User: How can a nanobody grip a small site where helices and loops mix charged, polar and nonpolar side chains? The target is an XRE family transcriptional regulator.

Target: MKTLDSKASAILTAIRSIFGLSEAELADLFNVQRTSVIGWREHGIPQSRQASVERVHDLALALQREVISSRIPEIVRTSDAWLDDRTILQTIRNEGAEAVYAYLHRLFAYGG

Starting nanobody: EVQLVESGGGLVQAGGSLRLSCVASGIGANLDYSAWYRQPPGNERDWVATIAGEDIDYADSVKGRFTVSRDNAKNTLYLQMNSLEPEDTATYYCWDILRDIWGQGTLVTVSS

Co-folded model of the target and the binder:
């Protein structure tokens, strides 16, 4: 029987649930494979990655404040010219969550 | 302070075989959750294989040709590469998934 690191498992599950991701998509978001995430759920997120995972989680929560939760999976998969014709998920993967915050500010500052 | 050192790379003819090693050292070093990646010249780092406890997974491009194994007594991860193709030419890196630590890489060149 495999045990889980409760903090790592909870934050990874929250990100996956909010963005509507499969386990493979969650792993791809952090440039790793599904089996690597299994290790993180069981033993914790490496210290060097904890800040980036927390920033992605904060981004997911920021989206929940701005839009209906059922729309978030579509929103994070829609490409936009402001993101160089990439999606939010692709931008997180390639550049990190910080690259997305300016886009969200533009998207919601005058529309909401 | 865990360190990873890859070895076993070199020049080999297409159709040949090589076995790469990754030795983990330092307090608490183990490779129960580890991976092989490779970086072809001028390209991004690509996933090759992962060991996550008893789970092993491979990239489609290497399935049936490459085998990972682990010797816990020696803290060594192996990559057995058979039926090598020129497209397998790359610097091969091992990765400690739980500590997010990379080795320096070992170059494999497959000539036709």
């Amino acid at each position: 029987m495999k045990t889980l690191d409760s903090k790592a498992s909870a934050i990874l599950t929250a990100i996956r649930s909010i963005f509507g991701l499969s386990e493979a998509e969650l792993a791809d978001l952090f440039n790793v494979q599904r089996t690597s995430v299994i290790g993180w759920r069981e033993h914790g997120i490496p210290q060097s990655r904890q800040a980036s995972v927390e920033r992605v989680h904060d981004l997911a929560l920021a989206l929940q404040r701005e839009v209906i939760s059922s729309r978030i999976p579509e929103i994070v998969r829609t490409s936009d010219a402001w993101l160089d014709d990439r999606t939010i998920l692709q931008t997180i993967r390639n550049e990190g969550a910080e690259a997305v915050y300016a886009y969200l500010h533009r998207l919601f500052a005058y529309g909401g | 302070e865990v360190q990873l050192v890859e070895s076993g790379g070199g020049l080999v003819q297409a159709g040949g075989s090589l076995r790469l090693s990754c030795v983990a050292s330092g307090i608490g070093a183990n490779l129960d959750y580890s991976a092989w990646y490779r970086q072809p010249p001028g390209n991004e780092r690509d996933w090759v294989a992962t060991i996550a406890g008893e789970d092993i997974d491979y990239a489609d491009s290497v399935k049936g040709r490459f085998t990972v194994s682990r010797d816990n007594a020696k803290n060594t991860l192996y990559l057995q590469m058979n039926s090598l193709e020129p497209e397998d030419t790359a610097t091969y890196y091992c990765w400690d998934i739980l500590r997010d630590i990379w080795g320096q890489g070992t170059l494999v060149t497959v000539s036709s």

Expert: It has to cover nonpolar surface while finding partners for any polar groups it takes out of water. The site runs from target N31 to R49, and the nanobody meets it with its three CDR loops and some framework. Numbering is sequential along each chain, with no antibody scheme. All structures and outcomes here are computed predictions, so real binding may differ. Each variant is built on the best design so far, the incumbent, and compared with it.

User: What does D57E do in the binder's CDR2?

Expert: It ranks about level with the starting design, which remains the incumbent. D57 only grazes target R34 and T35, whereas the longer glutamate forms a salt bridge with R34 and rests against T35. The cost of desolvating and ordering a flexible side chain may cancel that gain.

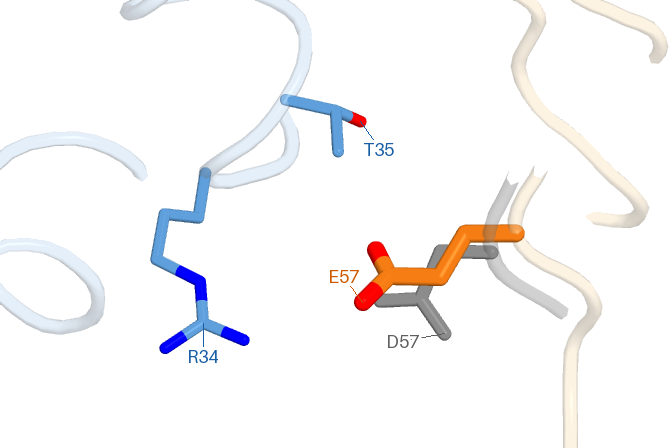
D57E near target R34 and T35, with the old side chain gray, the new one orange and target residues blue. Only one of the repeated predictions is pictured each time, with dashes for its possible hydrogen bonds; only those that persist from model to model count as bonds in the text.

User: And I97P, in CDR3?

Expert: This variant is a far poorer predicted binder. I97 lies against target S36 and hydrogen bonds through its backbone to W40. With proline, no reliable complex emerges. Its ring restricts the backbone, perhaps in a way this version of the nanobody cannot accommodate.

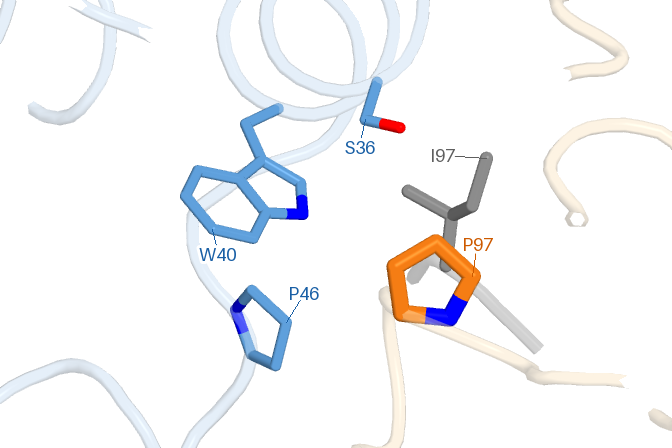
I97P laid onto the earlier pose, beside target S36, W40 and P46.

User: How does D55L+L98D fare?

Expert: It ranks far lower, and its placement is uncertain. Binder D55 in CDR2 only brushes target K2, while L98 in CDR3 covers target G39 and H43. Putting a charge on that covered patch could be costly, but neither substitution can be blamed separately.

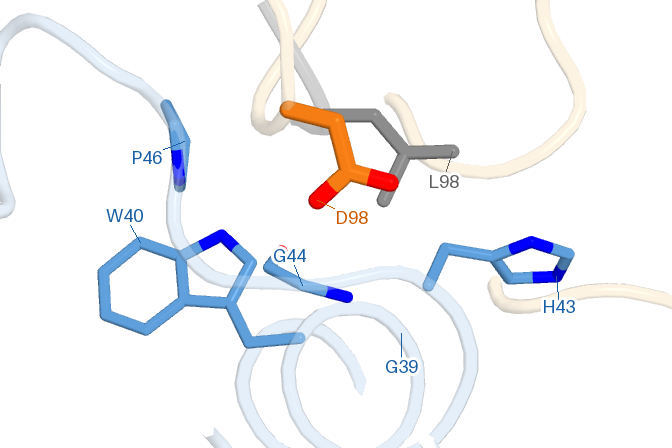
L98D overlaid on the earlier pose, near target G39, W40, H43 and P46.

User: What about Y33G, in CDR1?

Expert: It is predicted to bind far worse, with no dependable pose. The ring of Y33 lies over target G39 and H43, and the residue hydrogen bonds to E42. A glycine in a target helix leaves an open patch suited to a flat ring, so removing the tyrosine probably costs both fit and a polar anchor.

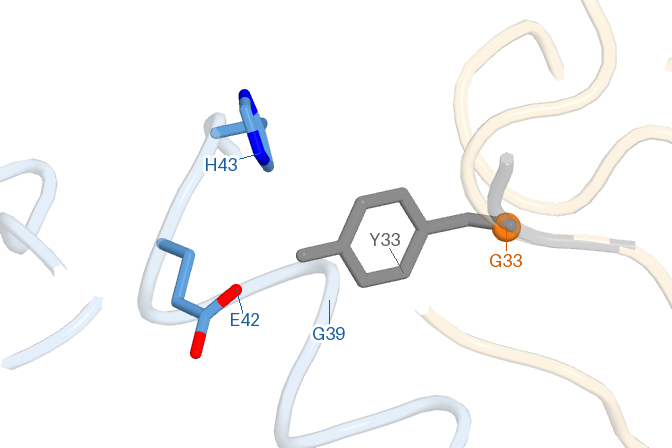
Y33G placed on the earlier pose, facing target G39, E42 and H43.

User: What happens with T50N, in CDR2?

Expert: The ranking is essentially unchanged, and the incumbent stays. T50 sits against target T35, while asparagine touches Q33 and hydrogen bonds to T35 and S36. Those bonds may merely replace ones made with water.

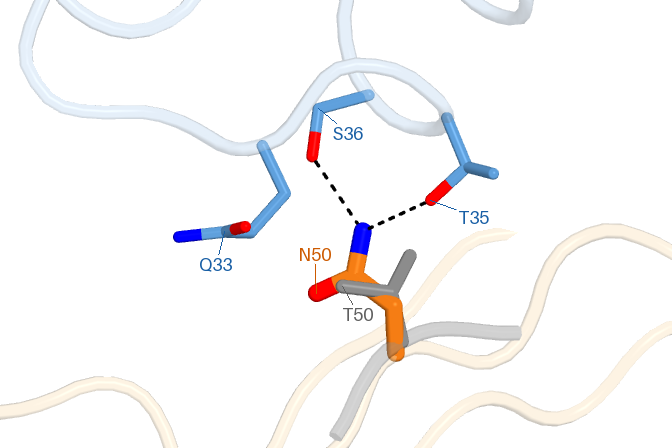
T50N beside target Q33, T35 and S36.

User: And R99L, in CDR3?

Expert: It is a better predicted binder and becomes the incumbent. Arginine and leucine alike only skim target P46 and S48, so contacts do not explain the gain. Removing a positive charge near target R49 might help.

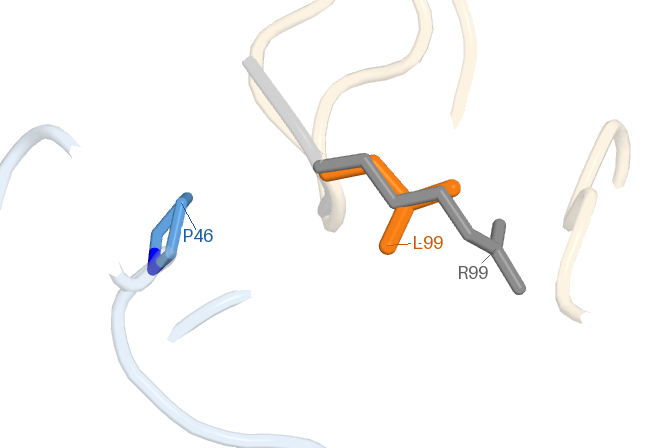
R99L near target P46.

User: With L99 in place, what does I97F do?

Expert: The variant ranks far lower. The isoleucine's contact with target S36 and its backbone bond to W40 give way to an uncertain pose. A phenyl ring may be too bulky where CDR3 approaches the helix so closely.

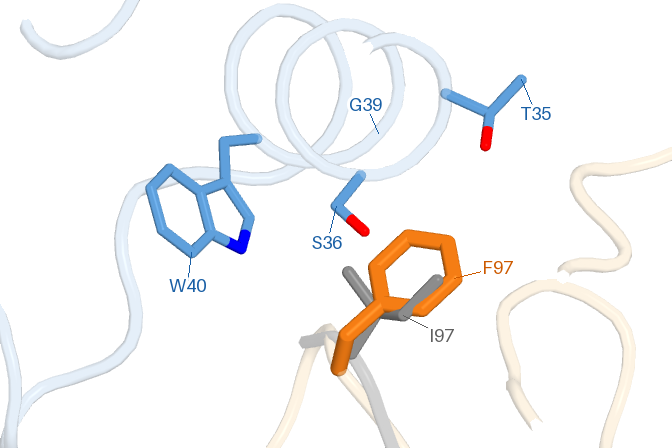
I97F among target T35, S36, G39 and W40.

User: How about D57P+L99F?

Expert: That pair is predicted to bind far worse, and no convincing complex forms. Both binder positions were peripheral, D57 by target R34 and T35, and L99 by P46 and S48. Proline could distort CDR2 or phenylalanine could crowd CDR3, and this variant cannot distinguish the two.

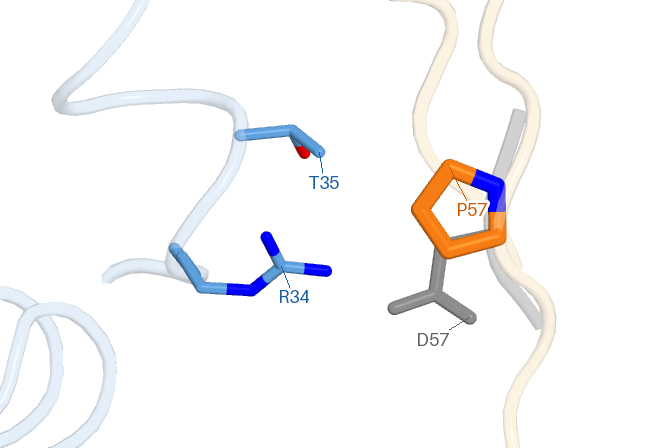
D57P next to target R34 and T35.

User: And L98I+D100W, both in CDR3?

Expert: The result is a far poorer predicted binder without a trustworthy pose. Besides reshaping the side chain over target G39 and H43, it removes D100, which contacts target P46, hydrogen bonds to S48 and forms a salt bridge with R49. Tryptophan cannot supply that charge, although the pairing leaves its share of the loss unclear.

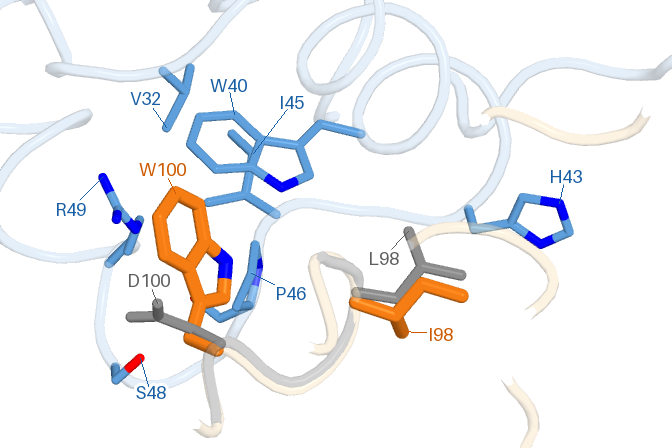
L98I+D100W laid onto the earlier pose, with target W40, H43, P46, S48 and R49.

User: What does T50G give?

Expert: It ranks far higher and takes over as the incumbent. Glycine keeps only a faint contact with target T35, but binder A52 now also meets target I38, and D57 forms a salt bridge with R34. Removing the side chain plausibly lets CDR2 settle closer to the helix, which the similarly sized asparagine would not allow.

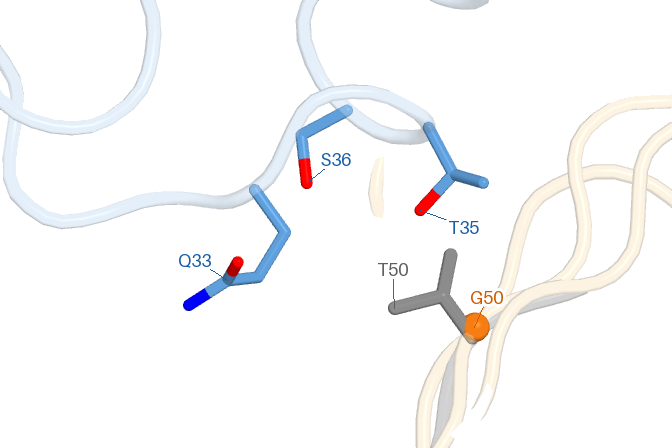
T50G opposite target Q33, T35 and S36.

User: What comes of adding A52G+I97P?

Expert: This variant is predicted to bind better, and both substitutions carry forward. A52 pressed on target T35 and I38, whereas G52 hardly reaches them. P97 retains the contact with S36 and the backbone bond to W40, presumably through its carbonyl, since proline has no amide hydrogen. Binder Y33 gains contact with I38 but loses a hydrogen bond to H43, and the salt bridge with R34 passes from binder D57 to D55.

I97P ranked far lower in the starting design, so its effect evidently depends on context, which now includes G50, G52 and L99. Neither new substitution can take the credit alone.

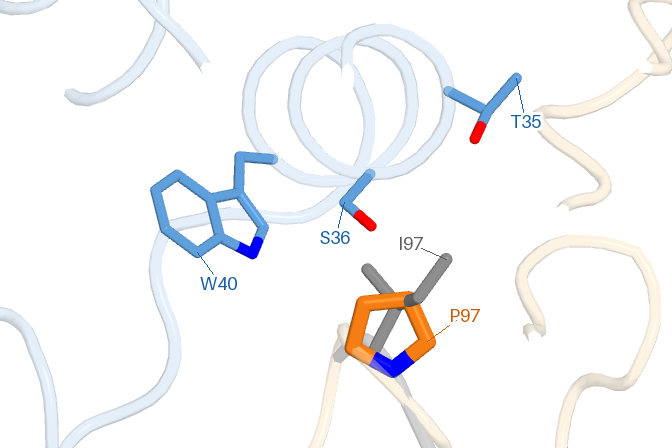
I97P beside target T35, S36 and W40.

User: What about D100Y?

Expert: It ranks far lower and yields no reliable pose. Aspartate engaged target P46, S48 and R49. Tyrosine can hydrogen bond, but it is bulky and neutral, and probably cannot replace a compact carboxylate beside the arginine.

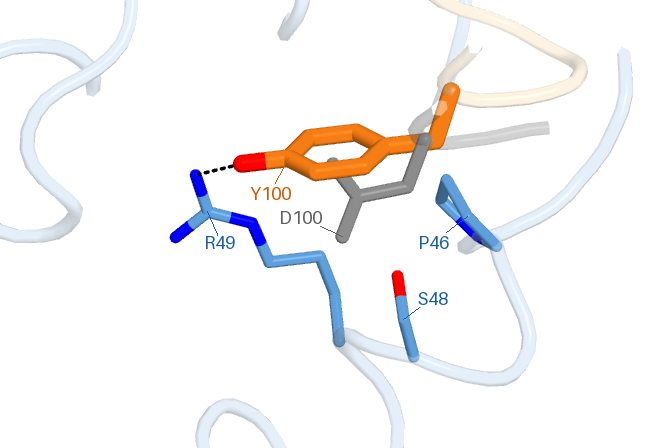
D100Y near target P46, S48 and R49.

User: And L98I by itself?

Expert: It is a poorer predicted binder. Isoleucine covers target G39 and H43 just as leucine does, so the contacts leave the loss unexplained. Branching nearer the backbone may fit less well. The drop is smaller than with L98I+D100W, though the incumbent has changed since then.

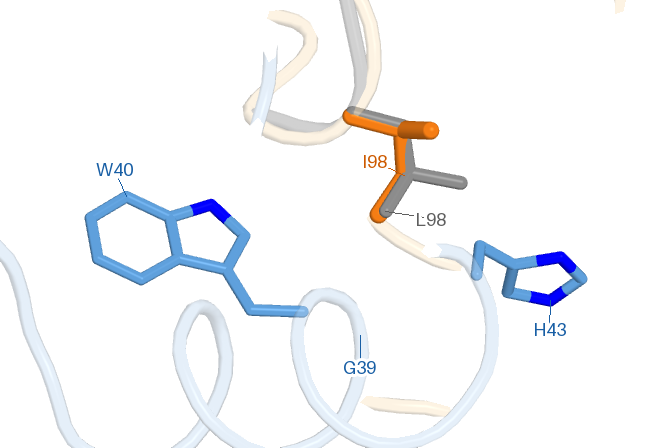
L98I against target G39, W40 and H43.

User: How does N30A fare, in CDR1?

Expert: It is predicted to bind worse. N30 lightly touches target H43, and alanine makes no consistent contact, while binder D100 gains packing against target S48. Such small shifts say little about the cause, but asparagine may help shape CDR1.

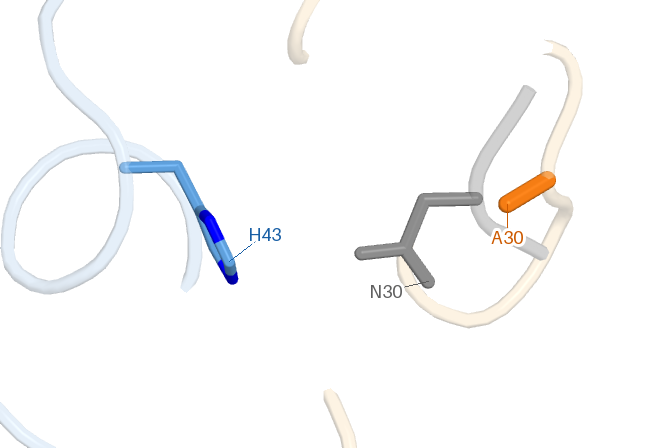
N30A near target H43.

User: What does D100S do?

Expert: The variant ranks far lower, with its placement in doubt. Serine is small and could in principle hydrogen bond to target S48, but it cannot form aspartate's salt bridge with R49. Bulk alone therefore seems unlikely to explain the tyrosine result.

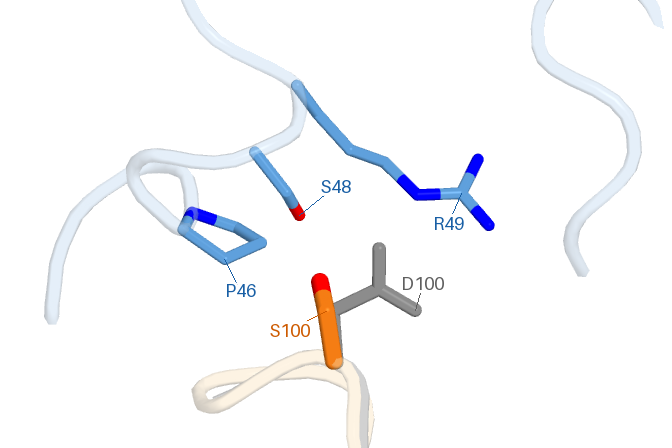
D100S overlaid on the earlier pose, by target P46, S48 and R49.

User: And D100Q?

Expert: It too is a far poorer predicted binder with no credible pose. Glutamine offers target S48 and R49 a polar amide but no charge. Every replacement tried here is neutral and ranks far lower, which points to the carboxylate as the important feature.

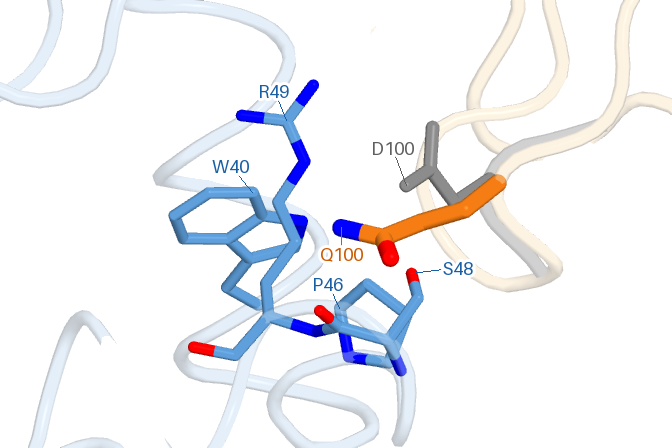
D100Q placed on the earlier pose, near target W40, P46, S48 and R49.

User: Which design comes out best overall?

Expert: The one carrying T50G+A52G+I97P+R99L. It ranks far higher than the start, and its interface is predicted with confidence.

Final nanobody: EVQLVESGGGLVQAGGSLRLSCVASGIGANLDYSAWYRQPPGNERDWVAGIGGEDIDYADSVKGRFTVSRDNAKNTLYLQMNSLEPEDTATYYCWDPLLDIWGQGTLVTVSS

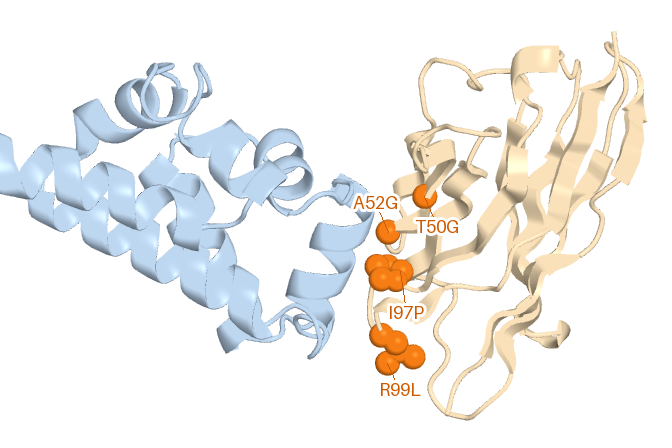
The final complex, with the target pale blue, the binder pale orange and the side chains that differ from the start as orange spheres.

User: So what does this target want from a binder?

Expert: The predictions favor tyrosine at binder position 33, covering target I38, G39 and H43 and hydrogen bonding to E42, with leucine at 98 sharing that patch. They favor aspartate at 100, paired with target S48 and R49. Binder W47 against target Q33 and W95 against V32 and S36 add aromatic packing, and D55 pairs with R34, though none of these was varied alone.

Opposite target T35, the predictions favor leaving room, with glycine at binder position 50. Position 97 appears to need a modest nonpolar residue that preserves the backbone bond to target W40, with proline favored only in the later design, alongside G52. Leucine is preferred to arginine at 99, and asparagine to alanine at 30.

They argue against a neutral residue at 100, stripping the ring from 33, phenylalanine at 97 and even isoleucine at 98. Added polar contacts at 50 or 57 bring no predicted benefit on their own.